# Designing a minibinder for an AraC effector-binding domain

The target is an AraC effector-binding domain-containing protein from Bacillaceae.

Target sequence: MQIIKKPGFYVVGKKVSCPWEQLGIEMPKAWAEVTRRKHEISNKVSPYTLDICLQLKDGIFTQLVGVEVSKITEVPDGFEGISIPEQNYVHTRHTGTEMEMIHTFENMIKWAKENNHTIDPEDFKIQFAPDDKNGAHELYYKVV

Starting binder: GPLTFDEMFNGVKATNFKEMSEEEVIKTVTDHMGEYFKDQDPAYKGPLPTILYFLLRAVFEARQ

Co-folded model of the target and the binder:
Amino acid sequence: MQIIKKPGFYVVGKKVSCPWEQLGIEMPKAWAEVTRRKHEISNKVSPYTLDICLQLKDGIFTQLVGVEVSKITEVPDGFEGISIPEQNYVHTRHTGTEMEMIHTFENMIKWAKENNHTIDPEDFKIQFAPDDKNGAHELYYKVV
Amino acid sequence: GPLTFDEMFNGVKATNFKEMSEEEVIKTVTDHMGEYFKDQDPAYKGPLPTILYFLLRAVFEARQ
């Protein structure tokens, strides 16, 4: 695990904004839609699917499921293009199973506390999910 | 109190999902995670939508 300053970048994808009780329905729908419609997105820079916590505020989770692009030109209907600023993250590479990734998330939070870093409670938790289910995930939590 | 992700994860693993409808699985996992994290440090809440998705995906795959 490490602290990394990640340059700003662009993402095009599907935004979900709802309370916790609806996420179990809305997140699989967003992932399925992005997977089905990924070919519509221009200027993709990698095969990763990104899942981004854009905001947690007043009990509302705003997520974006999408792909990184080199620039935002045209955005398919129902998708949004966003710019992620240059900022600092706790970063780790997860090579285990998706079920084991839960432990990796917990370990990132513990590591940050042990190393006197404050994870932002409200935004920018970023997962880069590989297109191969057995591939490695890149995980980023914004620090303040 | 401040349960770990391991304790939450083991609770999901102990649940028998085989006879549940898809809707019941979603509600059960969502409610279990919601009850678990309601008193947690805010830093623990940000990853939860991602974790919820991957837990649900894993549960549905294991039922097949």
């Amino acid at each position: 695990m490490q602290i990394i300053k990640k340059p700003g970048f662009y993402v095009v994808g599907k935004k979900v904004s709802c309370p916790w009780e609806q996420l179990g329905i809305e997140m699989p729908k967003a992932w399925a839609e992005v997977t089905r419609r990924k070919h519509e997105i221009s200027n993709k820079v990698s095969p990763y699917t990104l899942d981004i916590c854009l905001q947690l505020k007043d009990g509302i989770f705003t997520q974006l499921v999408g792909v990184e692009v080199s620039k935002i030109t045209e955005v398919p209907d129902g998708f949004e293009g966003i710019s992620i600023p240059e900022q600092n993250y706790v970063h780790t590479r997860h090579t285990g199973t998706e079920m084991e990734m839960i432990h990796t998330f917990e370990n990132m939070i513990k590591w940050a506390k042990e190393n006197n870093h404050t994870i932002d409670p409200e935004d920018f938790k970023i997962q880069f999910a590989p297109d191969d289910k057995n591939g490695a995930h890149e995980l980023y939590y914004k620090v303040v | 109190g401040p349960l770990t992700f391991d304790e939450m994860f083991n609770g999901v693993k102990a649940t028998n999902f085989k006879e549940m409808s898809e809707e019941e699985v979603i509600k059960t996992v969502t409610d279990h995670m919601g009850e678990y994290f309601k008193d947690q440090d805010p830093a623990y809440k940000g990853p939860l939508p991602t974790i919820l998705y991957f837990l649900l995906r894993a549960v549905f795959e294991a039922r097949q």

Every structure and outcome here reflects a prediction model's view of the interface, not a laboratory measurement.

## Around the target's W20 and G24

What does T30->W, in the starting binder's second helix, do? It is predicted to weaken binding greatly. Threonine lies against target W20 and E21, with a backbone hydrogen bond to W20. Tryptophan still bonds to W20 but reaches target L23 and G24, which binder L52 stops touching. The rigid ring probably crowds its neighbours, and the start remains the current lead.

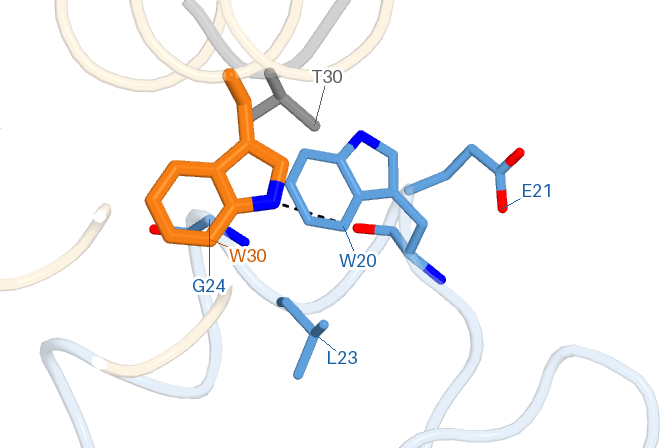
T30->W, with the old side chain in gray, the new one in orange, and target W20, E21, L23 and G24 in blue. Only one of the repeated predictions is pictured each time, with dashes for its possible hydrogen bonds; some don't hold up in repeat predictions, and the text doesn't count them.

How does P49->N, in the third helix, fare? The modelled interface deteriorates sharply. Proline nestles among target L23, F61 and Q63, whereas the variant cannot be placed reliably. Polar asparagine may suit this largely nonpolar site poorly.

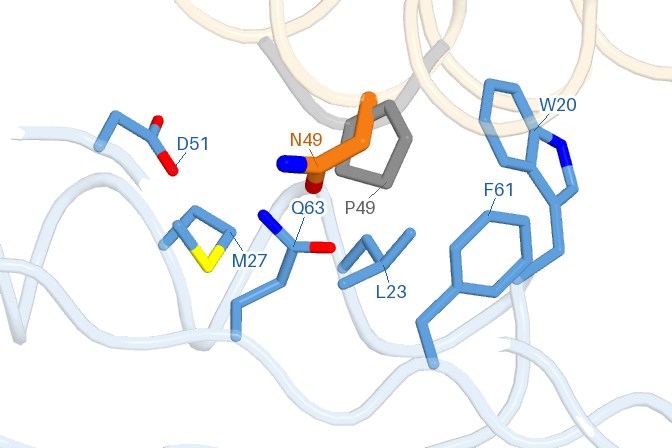
P49->N among target W20, L23, M27, D51, F61 and Q63.

What if L48->D and L56->I are made together in that helix? The result is expected to be a much weaker binder. The leucines touch target W20 and G24 respectively, and the variant has no dependable bound structure. A charge beside tryptophan could be costly, as could a beta-branched residue in a helix, but this round cannot separate them.

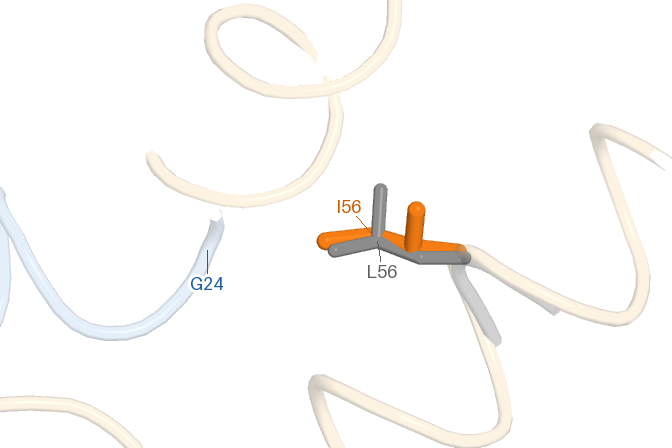
L56->I near target G24, with the variant laid onto the earlier design's pose.

Does F37->Y, in the second helix, matter? It is predicted to be harmless, with no gain. Both rings meet target W20, and tyrosine also reaches target F61, while binder D41 loses its salt bridge to target K113. These effects may offset each other, and the change is not kept.

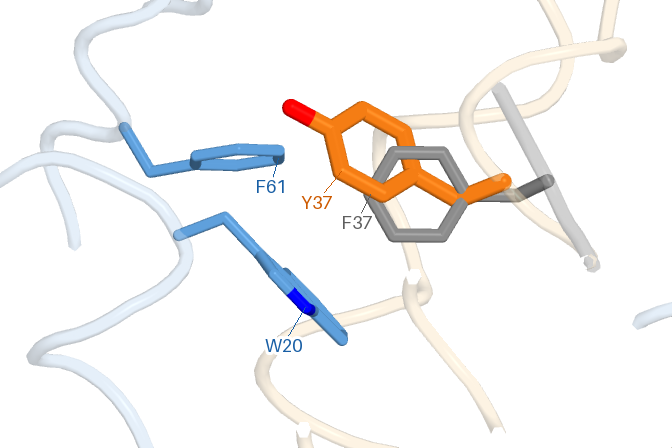
F37->Y beside target W20 and F61.

## Along the binder's third helix

What follows from F54->D? Binding is predicted to weaken. Phenylalanine fills a site formed by target W31, E98, M101, Q127 and H137. Aspartate gives up those contacts and brings a negative charge close to E98, so lost packing and repulsion probably both contribute.

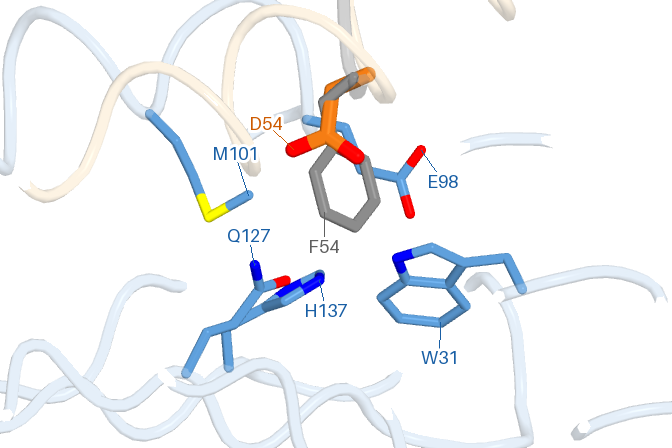
F54->D among target W31, E98, M101, Q127 and H137.

And L52->P? This change is predicted to be very harmful. Leucine rests against target W20, L23 and G24, while the variant's placement is too uncertain to read. Proline lacks both leucine's reach and the backbone NH that helices use for hydrogen bonding, so it may distort this central helix.

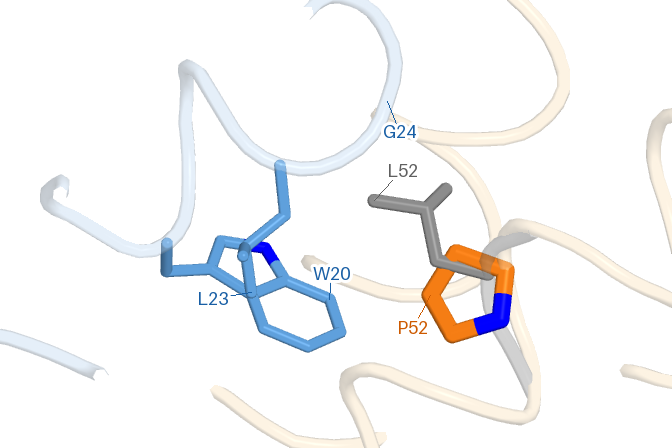
L52->P near target W20, L23 and G24.

What happens when R57->Q accompanies F37->K in the second helix? A far weaker binder is expected. In the current lead, F37 touches target W20, and R57 forms a salt bridge with target E98 while sitting near the like charge of target K133. Neutral glutamine cannot form that bridge, but with paired changes and no trustworthy structure, the cause stays open.

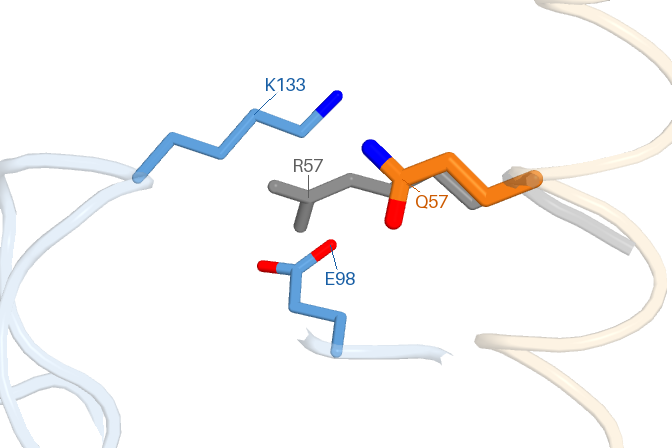
R57->Q near target E98 and K133, with the variant overlaid on the earlier design's pose.

How does Y53->V compare with the current lead, still the starting design? Predicted binding is about the same. Tyrosine covers target M27, P28 and W31, and valine keeps M27 and W31. Binder F54 leaves target W31 and binder E61 loses its salt bridge to target K133, apparently at little cost.

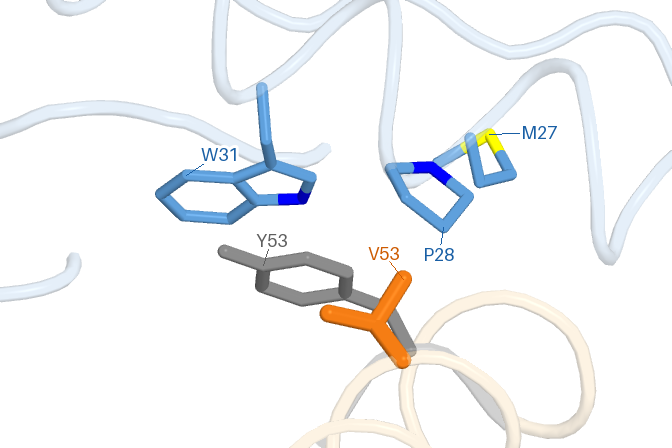
Y53->V against target M27, P28 and W31.

What about Y53->L? The modelled interface again holds steady. Leucine keeps target P28 and W31 but not M27, and binder F54 and E61 lose the same contacts as in the previous round. A smaller nonpolar side chain seems sufficient here, though Y53 stays.

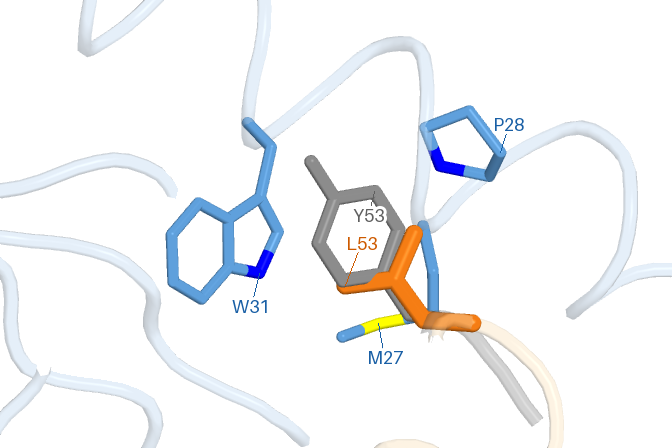
Y53->L against target M27, P28 and W31.

What comes of pairing T50->G with T30->M in the second helix? Together they are predicted to be harmless, and neither is carried forward. Glycine loses threonine's contact with target Q127 but hydrogen-bonds to target D51 through its backbone. Methionine touches target W20, E21 and G24 without the former hydrogen bond, while binder F37 shifts from target W20 to I102 and F105. Flexibility may let methionine fit at position 30 more easily than tryptophan.

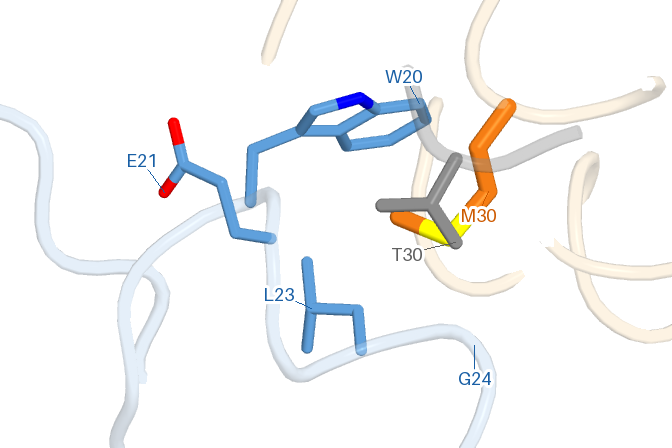
T30->M beside target W20, E21, L23 and G24.

What is the effect of F54->Y? It is predicted to strengthen binding, and this variant becomes the current lead. The ring stays against target E98, M101 and Q127, loses W31, and gains hydrogen bonds to Q127 and H137. Taken with the aspartate result, this suggests that a polar group helps here when it is neutral and carried on a ring that fills the site.

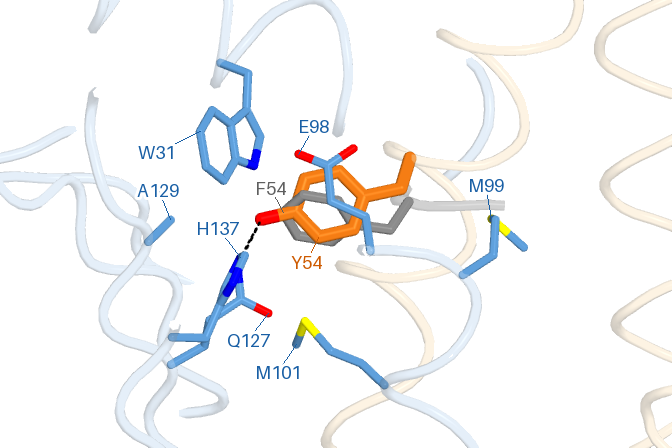
F54->Y among target W31, E98, M101, Q127 and H137.

## The target's I102 helix and the W20 side

How does F5->T, in the binder's first helix, affect the current lead? Predicted binding hardly moves, so F5 stays. Phenylalanine touches target M99 and I102, whereas threonine touches I102 and H103 and hydrogen-bonds to E106. The polar contact may compensate for the lost ring.

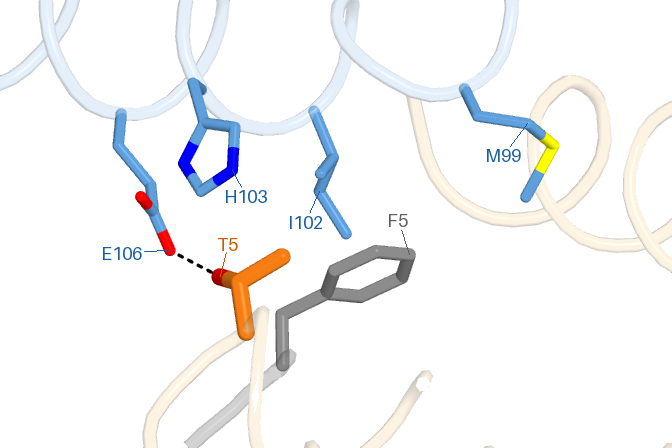
F5->T near target M99, I102, H103 and E106.

What do L52->Q and Y53->I do together in the third helix? They are predicted to be harmful and are dropped. Isoleucine retains tyrosine's contacts with target M27, P28 and W31. Glutamine keeps target W20 and hydrogen-bonds to the backbone of G24, but loses L23. Since position 53 tolerates other nonpolar residues, polarity at 52 is the likelier cause, although it is not tested alone.

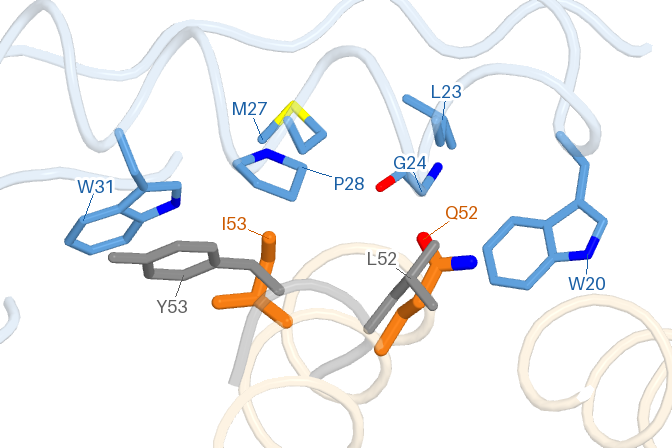
L52->Q and Y53->I with target W20, L23, G24, M27, P28 and W31.

Where does Y44->I, early in the third helix, take the design? The modelled interface improves, and I44 joins Y54 in the current lead. Tyrosine touches target E106 and I109; isoleucine keeps both and adds I102 and F105. Its compact, branched shape probably fits the nonpolar face of this target helix better. Neighbouring binder A43 also gains contact with target I109.

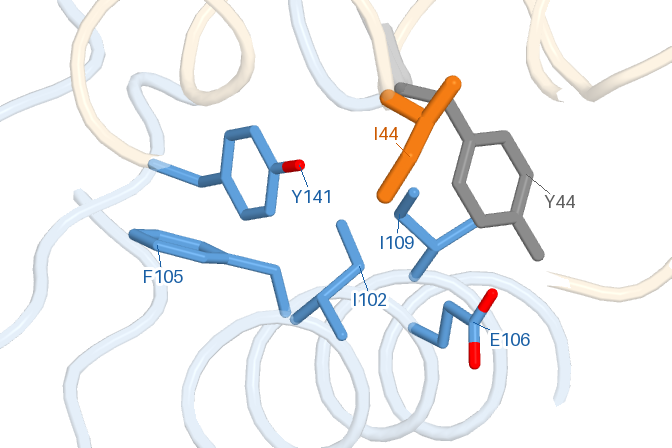
Y44->I with target I102, F105, E106, I109 and Y141.

What results from F37->K in the second helix with P47->V in the third? The variant is expected to be a stronger binder, and both changes enter the current lead. Lysine touches target W20 as phenylalanine does, and valine keeps proline's target partners F105, K125 and Y141, so the contacts do not explain the gain. Neither change can be credited alone. Lysine's acceptance here casts suspicion on R57->Q in the earlier pairing, though the surrounding sequence differs.

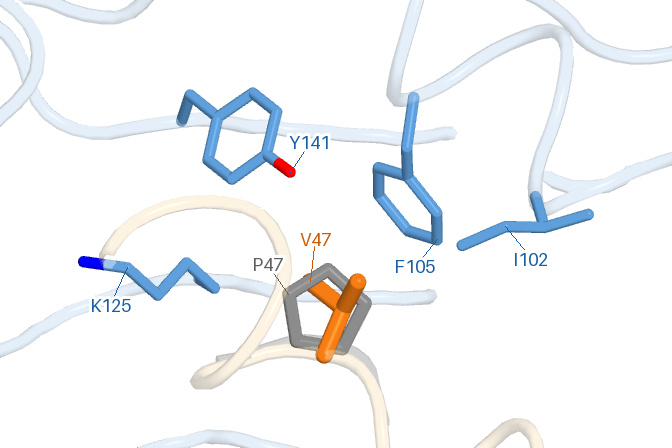
P47->V near target I102, F105, K125 and Y141.

How does K37->L compare? It is predicted to be neutral, and K37 stays. Leucine keeps the contact with target W20 and adds F61. As with tyrosine at this position, reaching F61 brings no evident benefit.

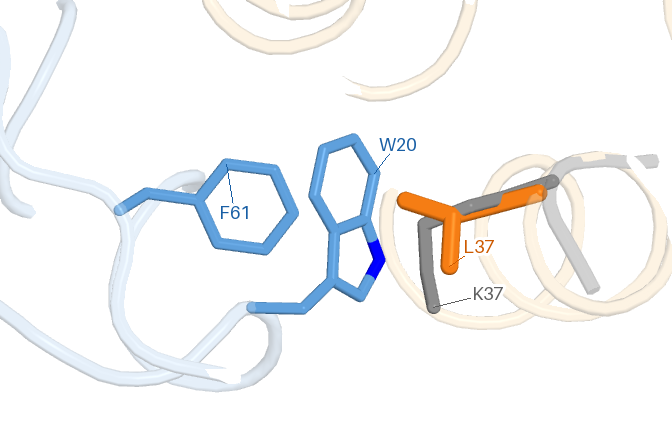
K37->L beside target W20 and F61.

## The interface as a whole

The best design carries F37->K, Y44->I, P47->V and F54->Y. Its interface is modelled with confidence, and it is predicted to bind far more strongly than the start.

Final binder: GPLTFDEMFNGVKATNFKEMSEEEVIKTVTDHMGEYKKDQDPAIKGVLPTILYYLLRAVFEARQ

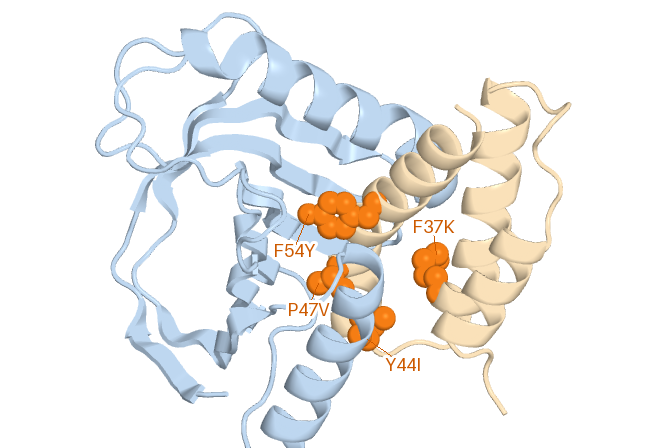
The final complex, with the target in pale blue, the binder in pale orange and side chains that differ from the start as orange spheres.

The predictions favor a binder whose third helix carries the interface with mostly nonpolar side chains. Binder L48, P49 and L52 cover the target patch around W20, L23 and F61, while I44 and V47 meet the surface around target F105. At binder position 54 they favor tyrosine, whose ring fills the site and whose hydrogen bond to target Q127 persists in the final model. Binder R57, paired with target E98, seems worth keeping, although the evidence for it, L48 and V47 comes only from paired changes.

There is more freedom at binder position 5, which accepts threonine, at 53, which accepts smaller nonpolar residues, and at 37, which accepts aromatic rings, leucine or, in the later designs, lysine. The predictions argue against tryptophan at 30, asparagine at 49, proline at 52 and aspartate at 54, and less directly against aspartate at 48 and glutamine at 52.